# Antibody Fv design against a Sphingomonadaceae (2Fe-2S)-binding protein

Target, a (2Fe-2S)-binding protein from Sphingomonadaceae: MGSADHIAEGQASVHAVGGWQVLLTRHEDAIVAVNDRCTHAAARLSTGRIRRGALMCPLHGARFDLADGHCIGGAYPALRRFPVRESDGVVEVAVPATPPGMDEMPVDH

Starting Fv, with heavy (HC) and light (LC) chains each numbered sequentially: VH: EVQLQQSGPELVKPGASVKMSCKASGYTSKLTYYHWVKQKPGQGLEWIGYIFPSRGRIKYNEKFKGKATLTSDKSSSTAYMELSSLASEDSAVYYCARMTLTIVDDYWGQGTLVTVSA VL: NIMMTQSPSSLAVSAGEKVTMSCKSSQSVFIENVGFDGLAWYQQKPGQSPKLLIYWASFRDSGVPDRFTGSGSGTDFTLTISSVQAEDLAVYYCHQSLNSPTFGGGTKLEIK

The two are predicted to dock like this:
């Protein structure tokens, strides 16, 4: 299930969808949807920074390429990504029907 | 609306090369894969390769390495495929298609007919 | 490469009938960092380019009638047309996108 939203280049927002915490941003004019959870220590990526097409974890500085979610440098697993569609100002995001487990949720630090 | 306009049909001699184009319009995202697909008359679809201009990534079906060369012009939203050393088995319609893993925005060009004369 | 095997290769049905066609992959097409199967169904009507019907095994593309249903997971997938219409005459291809994309051989649907 998606929602209509204005998402600017390099700006992140977080949406609860089916229990998932979905980080949305725009990169090179495309909407990107990823799990708001760093694959190193589960920090909320939405509290980090976006620089030069990379999402930077606020806790340890891990960097993830917004084009495909991979960890730049390869130290950690790729981010969980979600299918996303933008049409006429409406953004639709598909999440698994199964709610996220503890290992798929961000934690506060 | 996104449209993929492919270059017109080609009639070529064996041994020649052909370069065809695929121009995207109506959508300006650079974060998209351009795939090329071969279809011989009355037969199925065969993936040739893709080019991802945003990151400069190119991947070929092993069968087409040395036969197909993929390039792009990011500023004009145009992808190109060159087929070399053409033979009769290369006579086919060649489609370009825009497909991405997480952005569901799948569009196909009208196809470019290549006929290699005997 | 992941081989995609479709069955049957062709079938003919009367309008209004239910149609089921199969796509099997030689290995799982589940994409770990996405959480969905990288499996799509395409429709190619005579003389036309392929058109996406179903993505991620079960999601209908925009404008696709709800009589088209994709199902399955892992290696076994099914496209179902609940009440076939005359305009559904086409070849249907499955397609995997996990790695080096591959198409199935197609299932030709004819209307009696």
């Amino acid at each position: 299930m998606g929602s209509a939203d204005h998402i600017a280049e390099g700006q992140a927002s977080v949406h609860a969808v089916g229990g998932w915490q979905v980080l949305l941003t725009r990169h090179e004019d495309a909407i990107v949807a990823v799990n708001d959870r760093c694959t190193h220590a589960a920090a909320r990526l939405s509290t980090g920074r976006i620089r030069r097409g990379a999402l930077m974890c606020p806790l340890h500085g891990a960097r993830f390429d917004l084009a495909d979610g991979h960890c730049i440098g390869g130290a950690y697993p790729a981010l969980r990504r979600f299918p996303v569609r933008e049409s006429d100002g409406v953004v639709e995001v598909a999440v698994p029907a199964t709610p996220p487990g503890m290992d798929e949720m961000p934690v506060d630090h | 609306e996104v449209q993929l306009q492919q270059s017109g049909p080609e009639l070529v001699k064996p041994g020649a090369s052909v370069k065809m184009s695929c121009k995207a319009s109506g959508y300006t995202s650079k974060l998209t894969y351009y795939h090329w697909v071969k279809q011989k008359p009355g037969q199925g679809l065969e993936w040739i390769g893709y080019i991802f201009p945003s990151r400069g990534r190119i991947k070929y079906n092993e069968k087409f390495k040395g036969k197909a060369t993929l390039t792009s012009d990011k500023s004009s939203s145009t992808a190109y495929m060159e087929l070399s050393s053409l033979a009769s088995e290369d006579s086919a319609v060649y489609y370009c298609a825009r497909m991405t893993l997480t952005i569901v925005d799948d569009y196909w060009g009208q196809g470019t007919l290549v006929t290699v004369s005997a | 490469n992941i081989m995609m095997t479709q069955s049957p290769s062709s079938l003919a049905v009367s309008a209004g009938e239910k149609v089921t066609m199969s796509c099997k992959s030689s290995q799982s097409v589940f994409i770990e960092n996405v959480g969905f199967d990288g499996l799509a169904w395409y429709q190619q009507k005579p003389g036309q380019s392929p058109k996406l019907l179903i993505y991620w095994a079960s999601f209908r593309d925009s404008g696709v009638p709800d009589r088209f249903t994709g199902s399955g997971s892992g290696t076994d997938f099914t496209l179902t047309i609940s009440s076939v219409q005359a305009e559904d005459l086409a070849v249907y291809y499955c397609h995997q996108s996990l790695n080096s994309p591959t198409f199935g051989g197609g299932t030709k649907l004819e209307i009696k």

All structures and binding outcomes below were computed, and none were measured.

## 1. HC S29R and LC S62L

Replacing serines in CDR-H1 and CDR-L2 with arginine and leucine was predicted to be damaging. Neither the starting Fv nor this variant had a reliable pose on the target, so contacts could not explain the decline. The starting design remained the template.

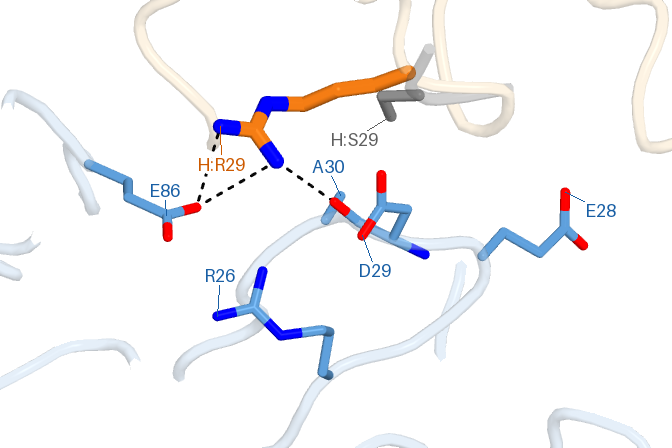
HC S29R near target R26, E28, D29 and A30, with the old side chain in gray, the new one in orange and target residues in blue. These views use one predicted model apiece and draw its polar contacts as dashes; a bond that most other predictions lack is treated as absent in the text.

## 2. LC V34L and F36D

These CDR-L1 substitutions were together predicted to be damaging. They lengthened an aliphatic side chain and exchanged an aromatic ring for a carboxylate. The binding mode was again uncertain, leaving no structural explanation, and both were discarded.

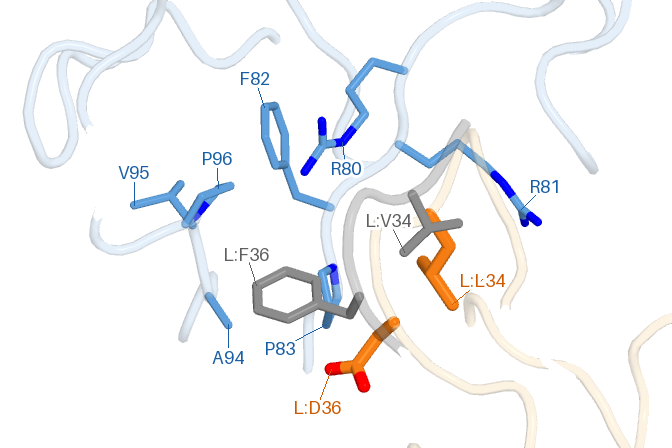
LC V34L and F36D beside target R80 to P83 and A94 to P96.

## 3. HC T100N

T100N, in CDR-H3, was predicted to be highly advantageous. The Fv now settled into a defined pose, although N100 itself made no persistent contact with the target. The benefit was presumably indirect: replacing a β-branched residue with asparagine may have changed the shape that the loop preferred.

In this pose, CDR-H1 and CDR-H2 met target H27, E28, D65 and A67, while CDR-H3 paired with the backbone of target V84. The variant became the template.

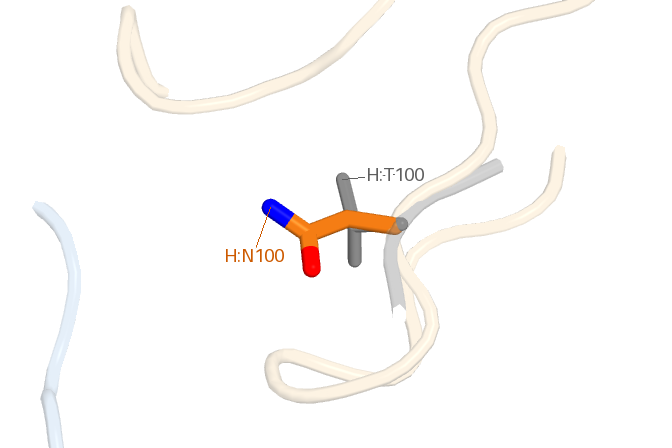
HC T100N, with no target residue near enough to be shown.

## 4. HC R55D

Aspartate at this CDR-H2 position was predicted to be severely damaging. HC R55 had formed salt bridges with target E28 and D65, hydrogen-bonded to H27 and packed against A67. With D55, no dependable pose remained. The substitution probably removed a charged anchor and also introduced repulsion from the acidic loop and strand around it. R55 was retained.

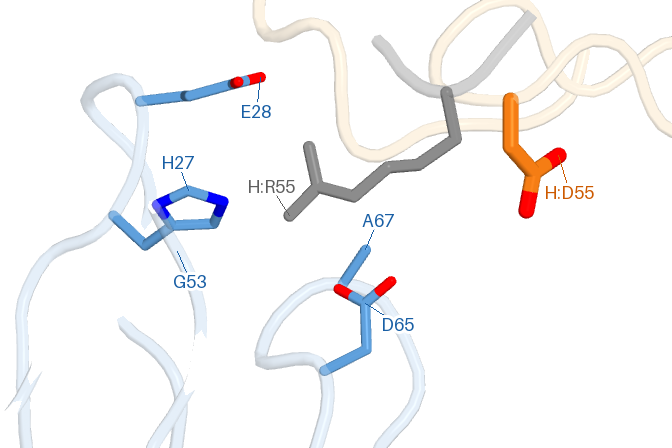
HC R55D with target H27, E28, D65 and A67.

## 5. HC S54N and I103V

The combination of S54N in CDR-H2 and I103V in CDR-H3 was predicted to be damaging. HC N54 preserved the serine's hydrogen bond to target E28. HC I103 had only grazed target A30, I31, V84 and R85, and the shorter valine no longer reached R85.

Elsewhere, LC F36 gained packing on target A94 and LC Y55 a hydrogen bond to target R85, while LC N33 lost its packing on target A78. These mixed changes did not clearly account for the result or point to either substitution. The template was unchanged.

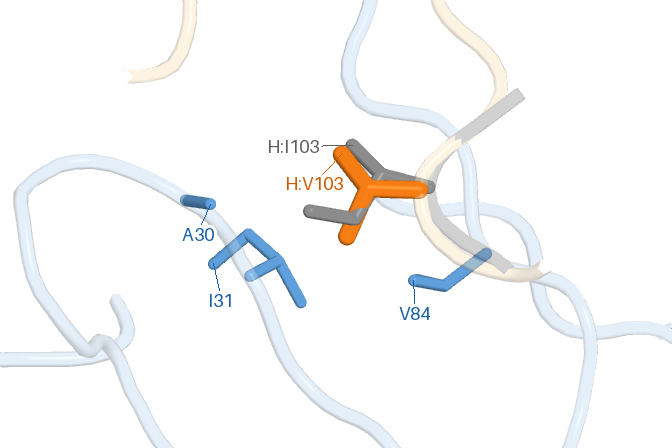
HC I103V next to target A30, I31 and V84.

## 6. HC L31A

Shortening this CDR-H1 leucine to alanine was predicted to be damaging. HC L31 had rested against target H27, E28, A30 and A67. Alanine kept contact with E28 and A67 and made a backbone hydrogen bond to E28, but lost H27 and A30.

Target E28 also lost its backbone pairing with HC K30, its hydrogen bond with HC S54 and its salt bridge with HC R55. The leucine therefore seemed both to fill space and to hold the neighboring polar groups in register. New packing of LC F36 on target A94 did not compensate, and L31 stayed.

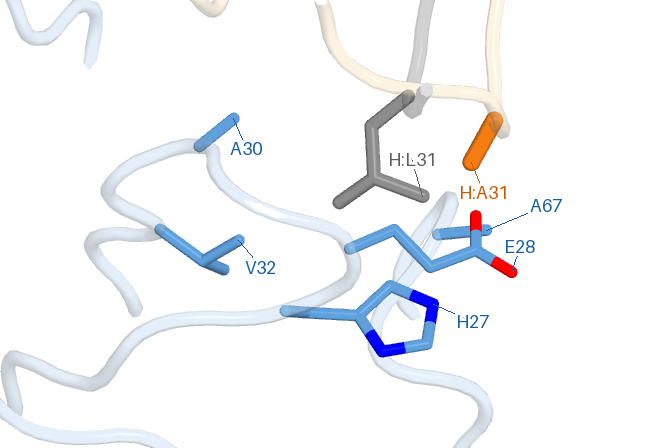
HC L31A among target H27, E28, A30 and A67.

## 7. HC S54M and R55E

This CDR-H2 pair was predicted to be very damaging. The variant had no credible pose and was dropped. Methionine lacked the hydroxyl that HC S54 offered target E28, and glutamate reversed the charge facing target E28 and D65. Given the R55D result, charge reversal may have been sufficient, but the substitutions were not separated.

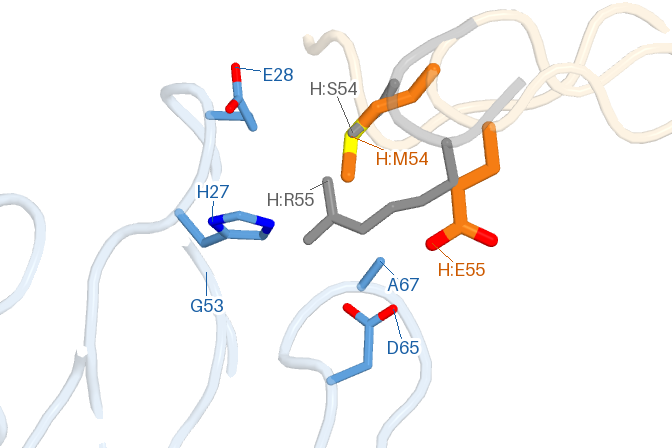
HC S54M and R55E with target H27, E28, D65 and A67.

## 8. HC R55T

R55T was predicted to be strongly damaging. As with aspartate, the pose became uncertain. Threonine is uncharged, so repulsion could not be the whole explanation at this position. The arginine's reach and its attraction to target E28 and D65 probably mattered in their own right. The template kept R55.

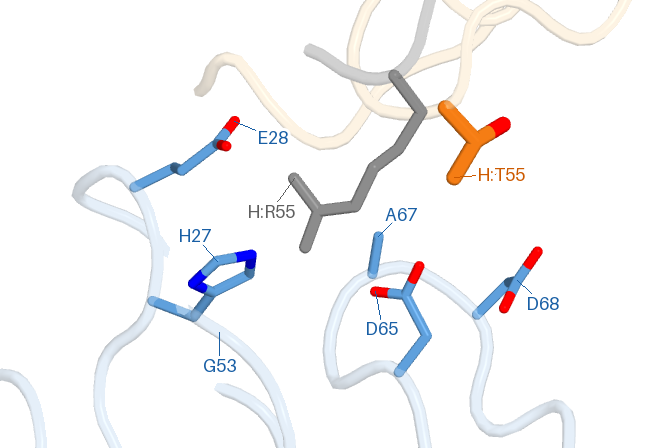
HC R55T facing target H27, E28, D65 and D68.

## 9. HC R55I

Isoleucine here was predicted to be damaging, though less so than aspartate or threonine. A pose survived, but HC I55 merely brushed target D65, A67 and D68. The salt bridges and the hydrogen bond to target H27 were gone, as was LC N33 packing on target A78. An aliphatic side chain may have stood in for part of the arginine's stem, but it could not replace the charged tip. The variant was not adopted.

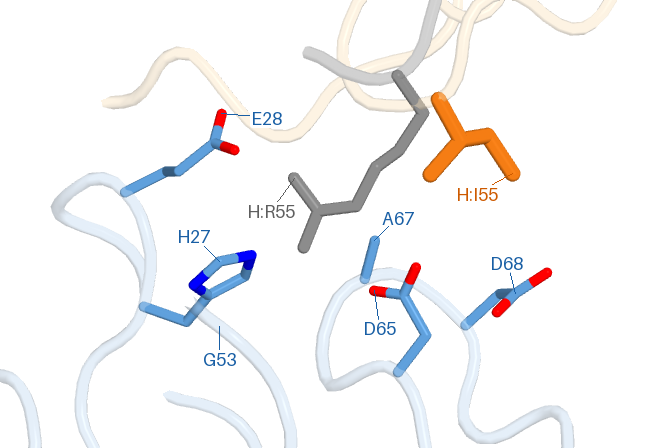
HC R55I near target E28, D65, A67 and D68.

## 10. HC S54H and I103V

Together, these substitutions were predicted to be severely damaging. The template's hydrogen bond from HC S54 to target E28 and the light contacts of HC I103 gave way to an undefined pose. This variant differed from variant 5 only in having histidine rather than asparagine at HC 54, suggesting that a bulky ring fitted poorly beside target E28, at least alongside I103V. Neither substitution was kept.

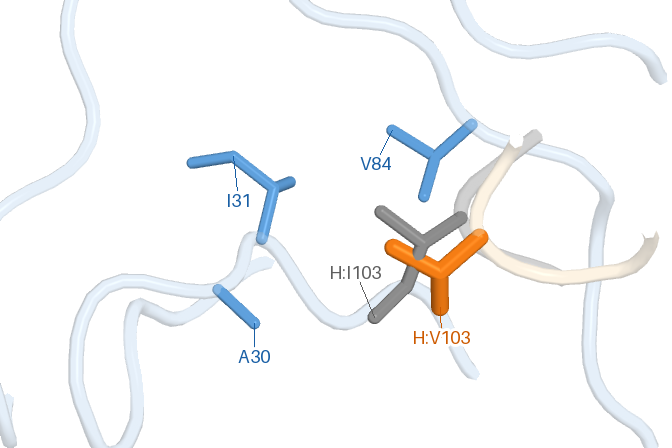
HC I103V with target A30, I31 and V84.

## 11. HC T102I and V104Y

Enlarging these CDR-H3 residues was predicted to be advantageous. HC I102 retained the threonine's packing on target R81 and its backbone hydrogen bond with V84, and added contact with F82. HC V104 had packed only on target R85, whereas tyrosine also covered P83 and V84. LC F36 gained contact with target A94, while LC D61 lost a salt bridge to target R85.

Broader nonpolar contact along this loop-to-strand segment plausibly outweighed that loss, although neither substitution could be credited alone. Both entered the template.

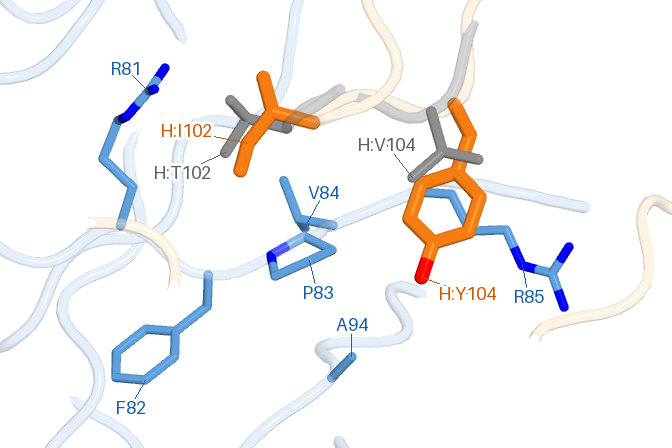
HC T102I and V104Y along target R81 to R85.

## 12. HC L31A and I102T

Combining L31A with a return to threonine at HC 102 was predicted to be highly damaging. No reliable pose was found. HC L31 had packed around target H27 and E28, and HC I102 against target R81 and F82, so trimming both may have loosened separate parts of the interface at once. L31A had already been harmful alone, and the share due to I102T was unclear. The template stood.

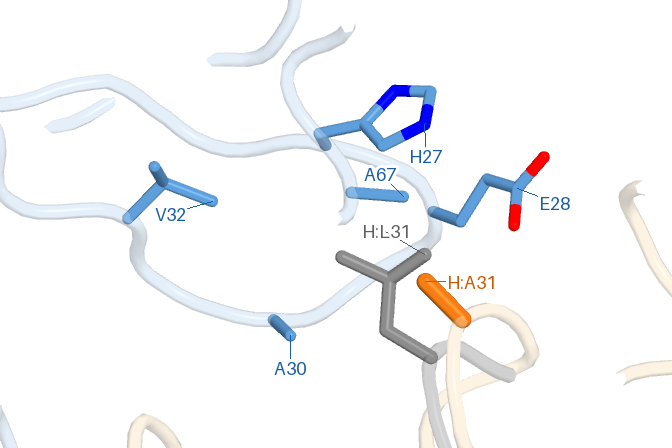
HC L31A beside target H27, E28, A30 and A67.

## 13. HC Y104S

Exchanging the new CDR-H3 tyrosine for serine was predicted to be advantageous. HC S104 gave up the ring's packing on target P83 and V84, but stayed against R85 and formed a hydrogen bond to the V84 backbone. Neighboring HC I103 now packed on target V84.

A small hydroxyl-bearing residue apparently suited the strand's exposed backbone and may have let the loop sit closer. The tyrosine's bulk was thus not needed to sustain the gain from variant 11. This variant became the template.

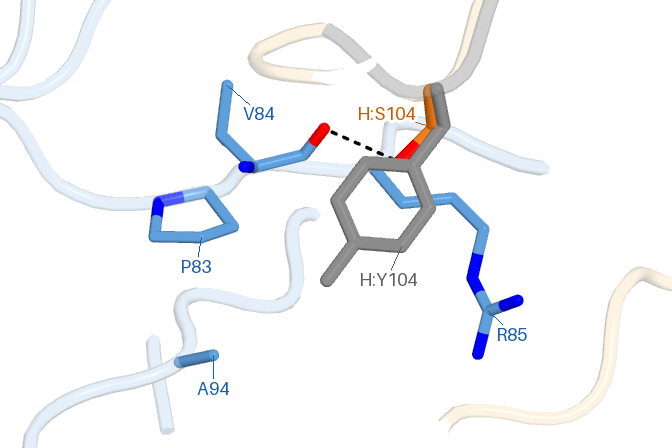
HC Y104S against target P83, V84 and R85.

## 14. HC R55Y

Tyrosine in place of the CDR-H2 arginine was predicted to be very damaging. The variant had no well-defined pose. Although large and able to hydrogen-bond, tyrosine could not reproduce the salt bridges to target E28 and D65, suggesting that size and polarity were no substitute for positive charge. R55 remained.

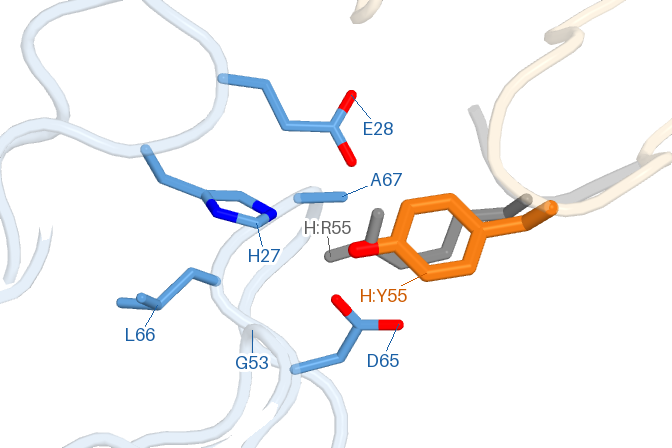
HC R55Y laid onto the template's pose, with target H27, E28, D65 and A67.

## 15. LC G35A

G35A, in CDR-L1, was predicted to be tolerated, with essentially no net change. Glycine had lightly touched target R80 and P96, whereas alanine packed on R80. Hydrogen bonds also appeared from HC S29 to the target E28 backbone and from LC N33 to the backbones of target D68 and L79. These added contacts brought no evident benefit, so the template kept G35.

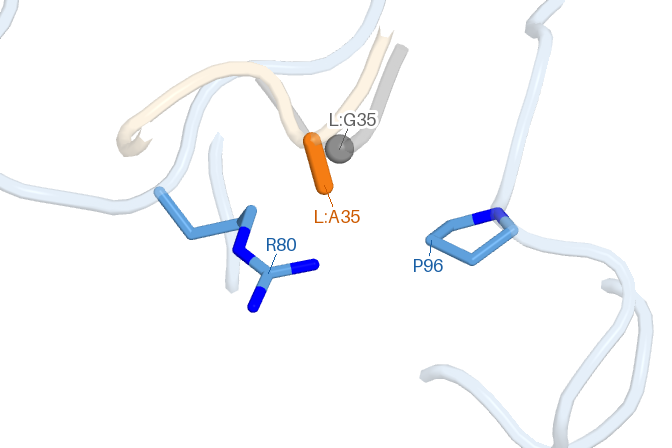
LC G35A near target R80 and P96.

## Final design

The best design was variant 13, carrying HC T100N, T102I and V104S relative to the start. It had a confidently modelled interface and was predicted to be far better than the starting Fv.

Final Fv: VH: EVQLQQSGPELVKPGASVKMSCKASGYTSKLTYYHWVKQKPGQGLEWIGYIFPSRGRIKYNEKFKGKATLTSDKSSSTAYMELSSLASEDSAVYYCARMNLIISDDYWGQGTLVTVSA VL: NIMMTQSPSSLAVSAGEKVTMSCKSSQSVFIENVGFDGLAWYQQKPGQSPKLLIYWASFRDSGVPDRFTGSGSGTDFTLTISSVQAEDLAVYYCHQSLNSPTFGGGTKLEIK

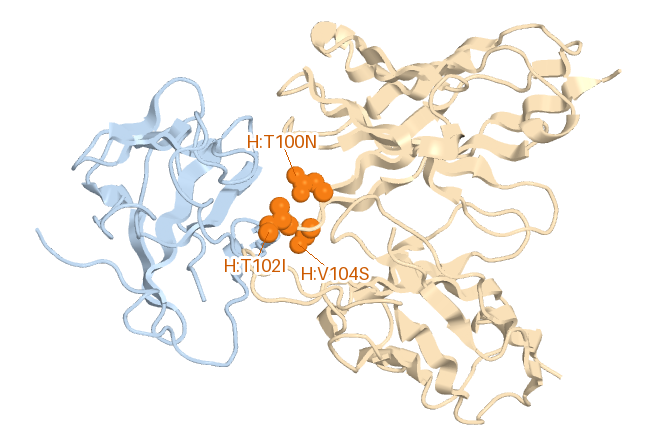
The final complex, with the target in pale blue, the Fv in pale orange and side chains that differ from the start as orange spheres.

## What the predictions favored

At the target's acidic patch, the predictions favored long, positively charged side chains. HC R55 bridged target E28 and D65, and every replacement tried was damaging. HC R57, which was not varied, paired with target D65 and D68. Nearby, leucine at HC 31 supplied nonpolar bulk against target H27, A30 and A67, and a small serine at HC 54 hydrogen-bonded to target E28.

Along target R81 to R85, the preferred design combined backbone pairing and hydrophobic packing from HC I102, packing from HC I103 and a small hydrogen-bonding side chain at HC 104. Asparagine at HC 100 gave the only large gain, without steady target contact. LC V34, F36, W56 and F59 formed a nonpolar cover over target P83, with the phenylalanines extending to A94, though their individual contributions were not isolated.

The predictions argued against acidic or neutral residues at HC 55, truncation of HC L31 and, more tentatively, bulk at HC 54.